# Mutating a helical minibinder against a response regulator

The surface this binder covers is mostly helical: a patch of isoleucine, valine and alanine, bordered by loops and by polar and charged side chains. It belongs to a two-component system response regulator from Verrucomicrobiota, and the sequence used here may be a single domain of that protein.

Target sequence: MTNARILIVEDEAITVSALKRELASLGYEVAATASTTDEALNAVELHKPDLVLMDITLAGNLNGIVGAVAIRGNYHVPVVFLTAHADDQTMEHAVAAGAFGYVLKPFSGAGLKAAIETALHKHQTEIEIRRASDPASRNCEPRDQRHGTQA

Starting minibinder, 70 residues: SKQVIKDRIKMVAESFNEKYKKEKKKKRMLKESGSGEDREEIRETLRIISMIMKMLLRVLYQLIRRLRNL

All structures and outcomes here were computed rather than measured, with each effect judged by comparing predicted interfaces.

At the start, the binder's first helix laid F16 on target I65 and V66, while its E23 and K27 reached target D87, Q89 and H93. The second helix gathered L57, L60, Y61 and I64 around target V69. Each step mutated the working design, meaning the best so far, and was compared with it.

## Step 1: K27→R and L57→F

K27→R in the first helix and L57→F in the second ranked worse. K27 had formed a salt bridge with target D87, whereas arginine found no steady partner. L57 had rested on target I65, V69 and A96; the bulkier phenylalanine met I65, F81 and A97. The binder shifted, gaining contacts with target L62 but losing hydrogen bonds to E92 and H93, perhaps to accommodate the ring.

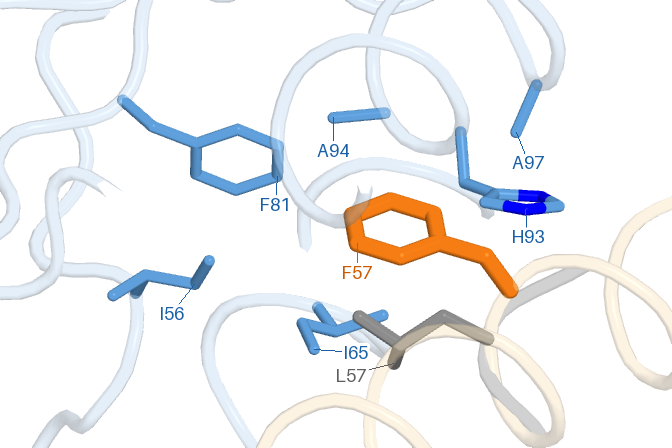
L57→F near target I65, F81 and A97, with the old binder laid onto the new pose, the old side chain gray, the new one orange and target residues blue. Dashes in these pictures mark polar contacts in a single prediction; the description keeps to bonds found in a majority of the models.

## Step 2: R8→L and K24→L

R8→L and K24→L were predicted to be strongly deleterious. Neither first-helix residue had held a steady target contact, yet the variant could not be placed with confidence. The contacts do not explain this result.

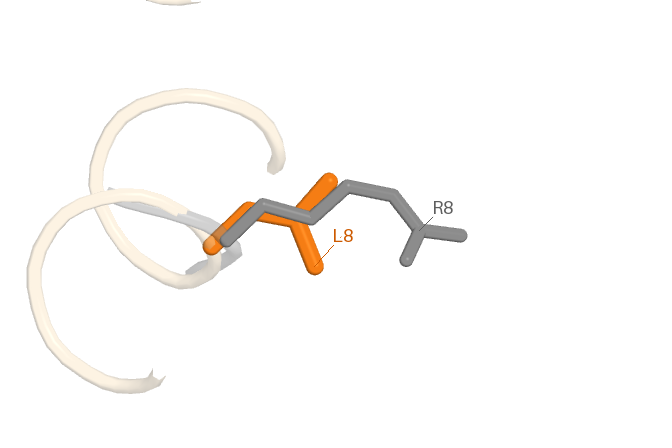
R8→L, with no target residue close enough to draw.

## Step 3: A13→G and F16→S

Combining A13→G with F16→S left the design far behind in the prediction, without a reliable pose. A13 had only grazed target V66, but F16 had covered both I65 and V66. Serine offers little to such greasy side chains, and glycine tends to loosen a helix, so either mutation could have been responsible.

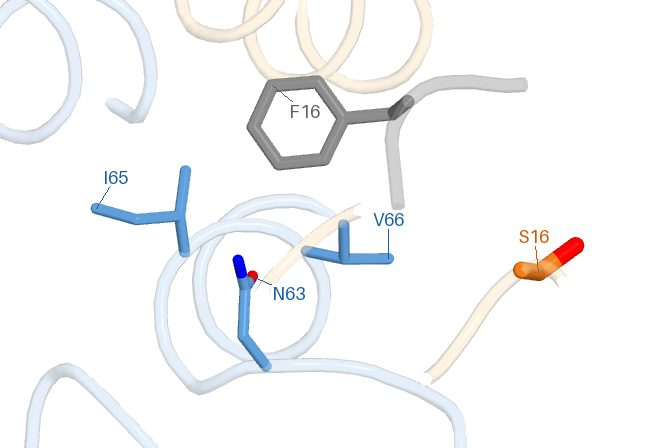
F16→S beside target N63, I65 and V66.

## Step 4: F16→Y and L57→A

The calculation strongly disfavored F16→Y with L57→A, and the binder's placement became uncertain. Both original residues had touched target I65, one from each helix. Tyrosine may have brought a hydroxyl into nonpolar surroundings, while alanine probably fell short of the space leucine had filled by target V69 and A96.

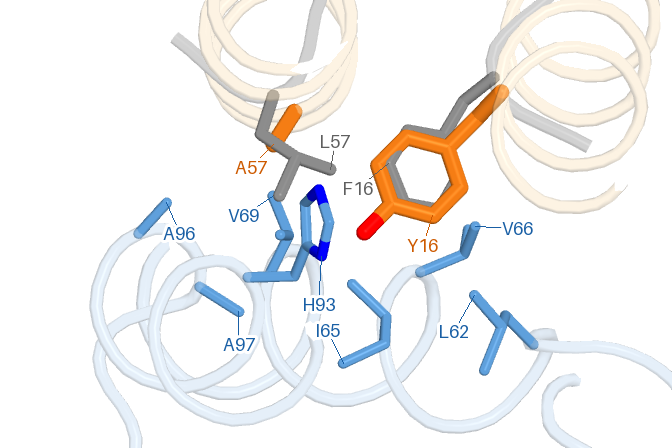
F16→Y and L57→A around target I65, V66, V69 and A96.

## Step 5: M53→N and I64→T

M53→N and I64→T, both in the second helix, were expected to reduce affinity. Asparagine still lay against target H93, as methionine had. Threonine kept target A70 but lost isoleucine's contacts with V69 and G73. Reduced nonpolar coverage is a plausible cause, although the two mutations were not separated.

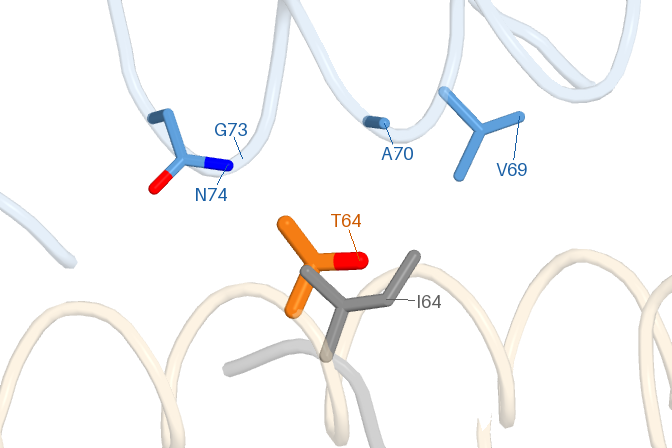
I64→T next to target V69, A70, G73 and N74.

## Step 6: E23→K and M53→A

With E23→K and M53→A, the design ranked far worse and had no dependable pose. E23 had leaned on target Q89 and hydrogen-bonded to H93, which binder M53 also touched. Reversing one residue's charge while trimming the other may have removed support for that histidine from both helices.

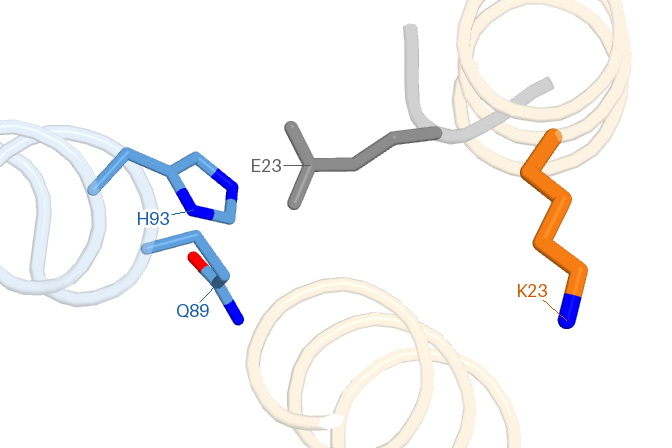
E23→K near target Q89 and H93.

## Step 7: Y20→F and Y61→T

Y20→F and Y61→T came out behind in the prediction. Y20, in the first helix, had merely brushed target T57, while Y61 had spread over target V69, R72 and G73. The new contacts were too uncertain to read, but a short threonine seems unlikely to cover what the ring did.

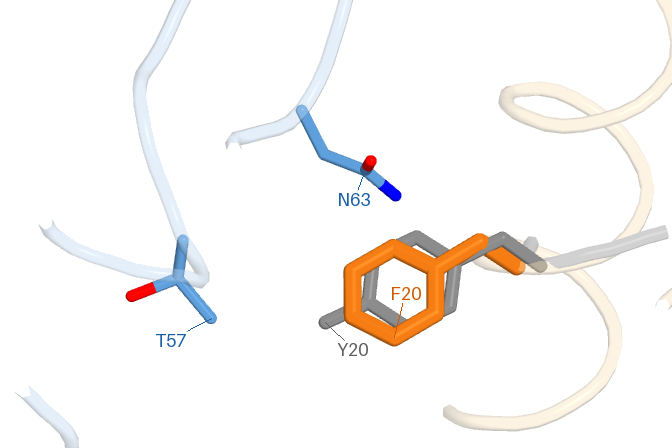
Y20→F beside target T57 and N63.

## Step 8: R68→E

R68→E alone was expected to reduce affinity sharply. The arginine, near the end of the second helix, had rested against target N74; with glutamate, no convincing arrangement emerged. No salt bridge had been there to lose, but the result suggests that this position tolerates a shorter, negatively charged side chain poorly.

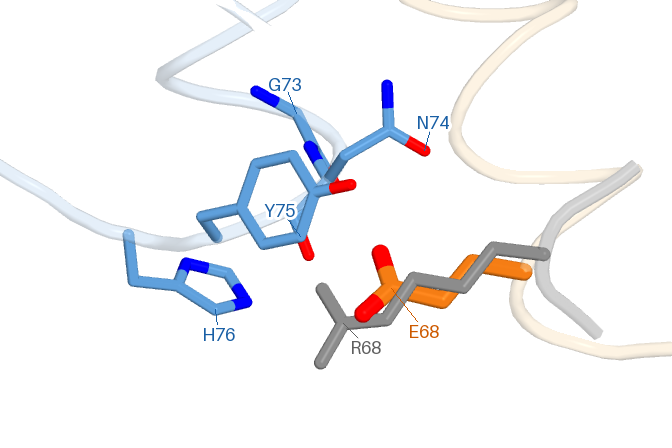
R68→E alongside target G73, N74, Y75 and H76.

## Step 9: Y20→G and S50→N

The pair Y20→G and S50→N ranked far worse, leaving the pose unresolved. Glycine removed the ring near target T57 and may have destabilized the first helix. In the second helix, S50 had hydrogen-bonded to target E92, and the longer asparagine might not have suited that geometry.

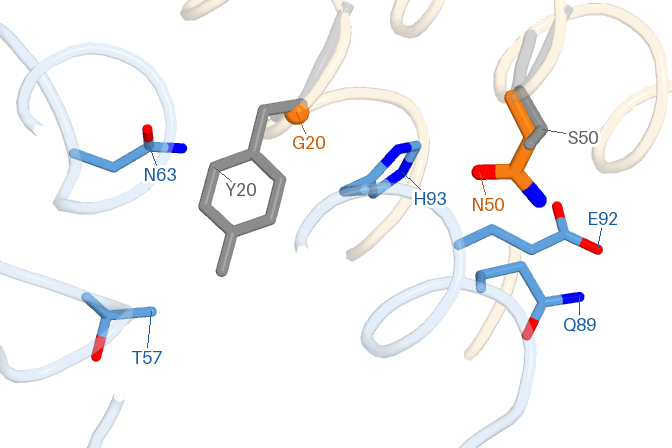
Y20→G and S50→N with target T57, N63, Q89, E92 and H93.

## Step 10: F16→R and E23→Q

F16→R with E23→Q was heavily disfavored by the calculation, which gave no trustworthy placement. Arginine put a charge where phenylalanine had covered target I65 and V66, a likely mismatch. Glutamine could in principle still hydrogen-bond to target H93, though losing the negative charge may also have mattered. The starting sequence remained the working design.

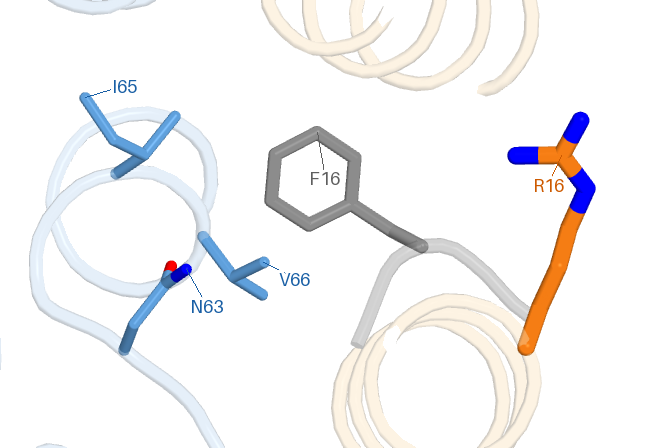
F16→R near target N63, I65 and V66.

## Step 11: L30→Y

L30→Y was predicted to be beneficial and entered the working design. Neither leucine nor tyrosine at this first-helix position touched the target consistently. Elsewhere, however, binder N17 gained contact with target N61 and a hydrogen bond to the backbone of L62. The benefit was presumably indirect, perhaps a small adjustment in how the helix met that loop.

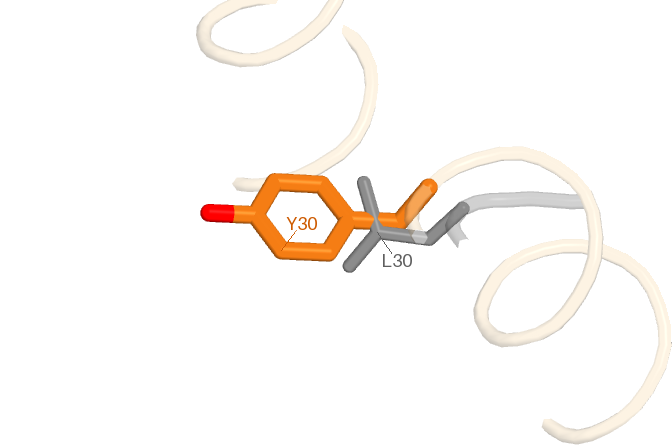
L30→Y, with no target residue within drawing distance.

## Step 12: A13→T and I64→L

Adding A13→T and I64→L put the design far behind in the prediction. Threonine touched target V66, as alanine did in the working design. Leucine retained target V69 and A70 but missed G73, and binder N17 lost its hydrogen bond to target L62. Leucine and isoleucine are the same size, so branching may matter here, though threonine's added bulk could equally have disturbed the first helix.

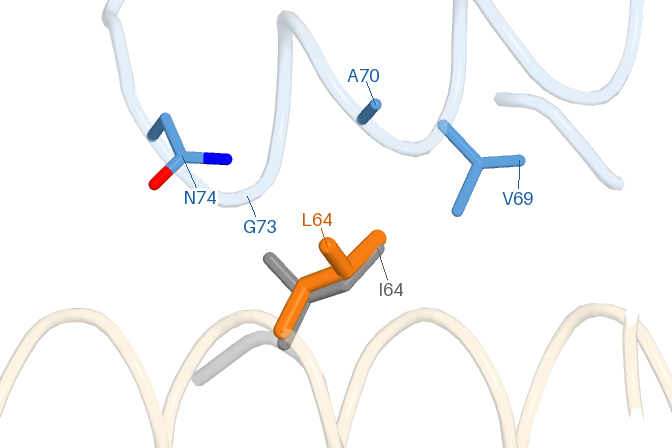
I64→L beside target V69, A70, G73 and N74.

## Step 13: E40→K and T45→I

E40→K and T45→I ranked worse and were dropped. These second-helix positions had no lasting target contact before or after, so the interface offers no explanation.

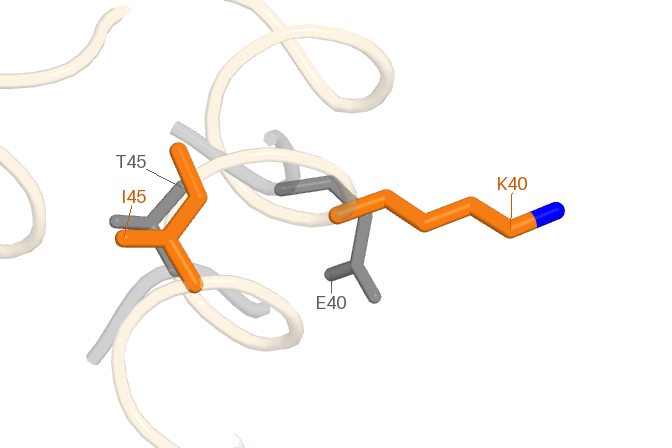
E40→K and T45→I, with no target residue near enough to show.

## Step 14: K54→R and R68→K

K54→R and R68→K were expected to enhance affinity, and both were carried forward. K54, in the second helix, had scarcely reached target E92 and A96. Arginine settled against both and formed a salt bridge with E92, plausibly helped by its longer reach and broad charged tip. K68 kept its position positive, stayed on target N74 and hydrogen-bonded to that residue's backbone.

Binder L57 also gained target H93, while binder S50 lost its hydrogen bond to E92. Since both mutations added contacts, neither can take sole credit.

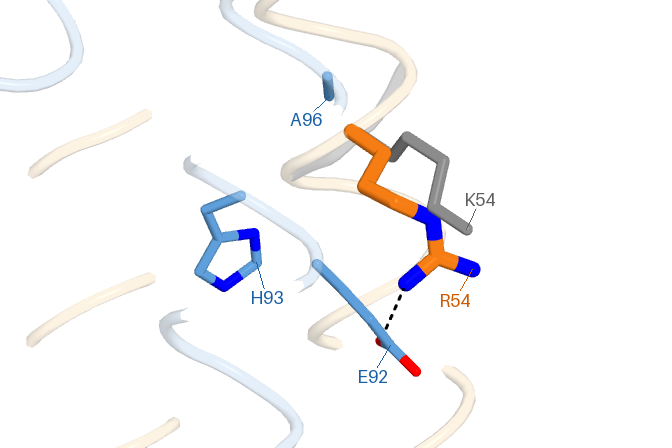
K54→R with target E92, H93 and A96.

## Step 15: N17→Y and R65→M

N17→Y together with R65→M was predicted to be highly deleterious, and the pose became unreliable. N17 had nestled against target N61, hydrogen-bonding to N63 and the L62 backbone. In the second helix, R65 had bonded to the backbone of target G73. Tyrosine was probably too large for asparagine's place, and methionine's side chain cannot donate a hydrogen bond.

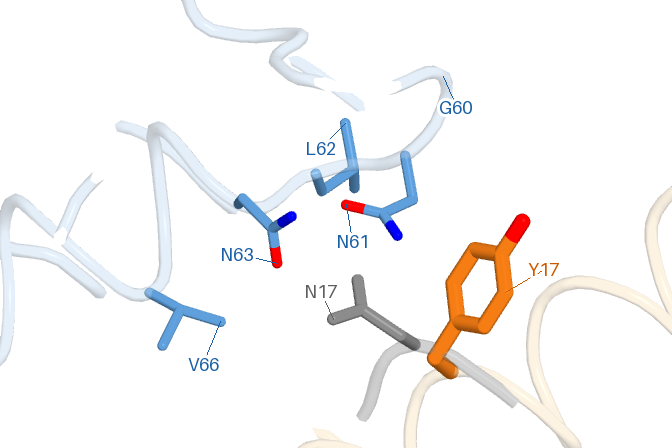
N17→Y near target N61, L62 and N63.

## Step 16: N17→T and Y61→A

N17→T and Y61→A ranked far worse, again without a credible pose. Threonine is polar but may have been too short to reproduce asparagine's bonds to target L62 and N63. Alanine, meanwhile, removed the ring that had covered target V69, R72 and G73.

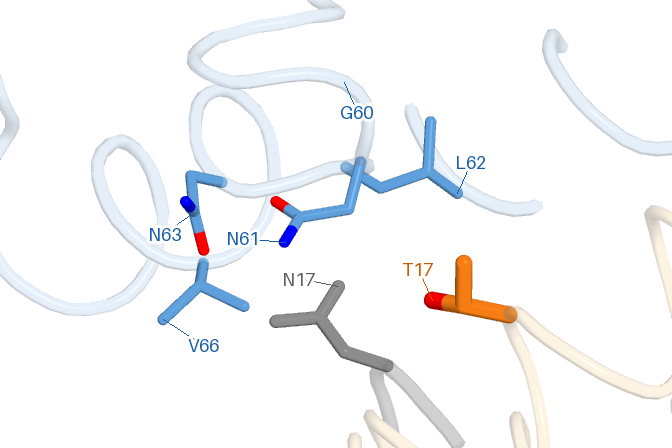
N17→T beside target N61, L62 and N63.

## Step 17: K2→R and K24→E

The calculation favored K2→R with K24→E, and both first-helix mutations were kept. Position 2 had no steady target contact in either form, and glutamate gave up K24's faint touch on target G60. Binder S50 regained its hydrogen bond to target E92, but the contacts do not show how either mutation caused that.

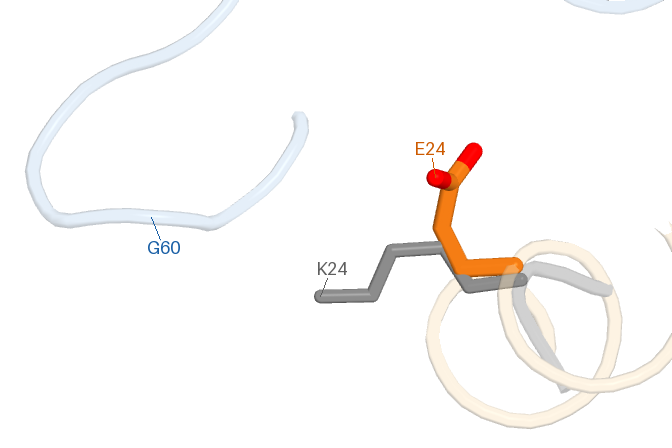
K24→E near target G60.

## The final design

The best design came from step 17 and carried K2→R, K24→E, L30→Y, K54→R and R68→K. It ranked far better than the start, with a confidently predicted interface.

Final sequence: SRQVIKDRIKMVAESFNEKYKKEEKKKRMYKESGSGEDREEIRETLRIISMIMRMLLRVLYQLIRRLKNL

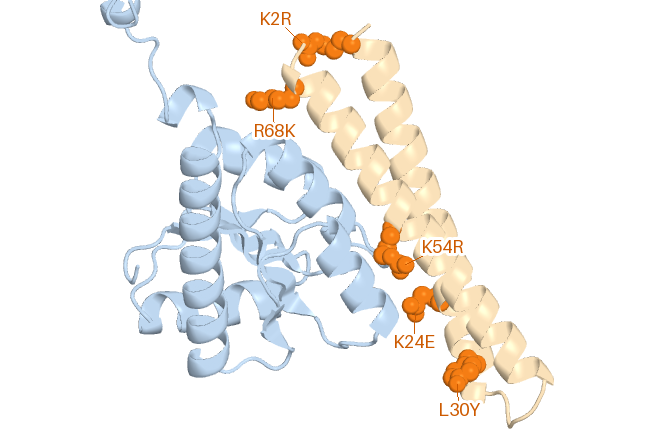
The whole final complex, with the target pale blue, the binder pale orange and side chains that differ from the start as orange spheres.

## What this target wants from a binder

The predictions favor a nonpolar center over target I65, V66, V69, A70 and A96, supplied by aromatic F16 and Y61 and aliphatic L57, L60 and I64 on the binder. Binder M53 extends that coverage to target H93, and binder Y20 to target N61 and L62.

Around the rim, they favor well-matched polar groups: a compact amide at binder 17 for the target's N61–N63 stretch, glutamate at 23 for target H93, and lysine at 27 for target D87. Binder S50 and R54 share target E92, while long, positive side chains at binder 65 and 68 meet target G73 and N74.

The clearest thing to avoid is glutamate at binder 68, which was disfavored on its own. Variants that shrank, enlarged, reshaped or added polarity to the central residues also fell behind, as did those replacing binder N17, though all carried paired mutations. Positions away from the interface moved the predictions in both directions, so they should not be assumed free to change.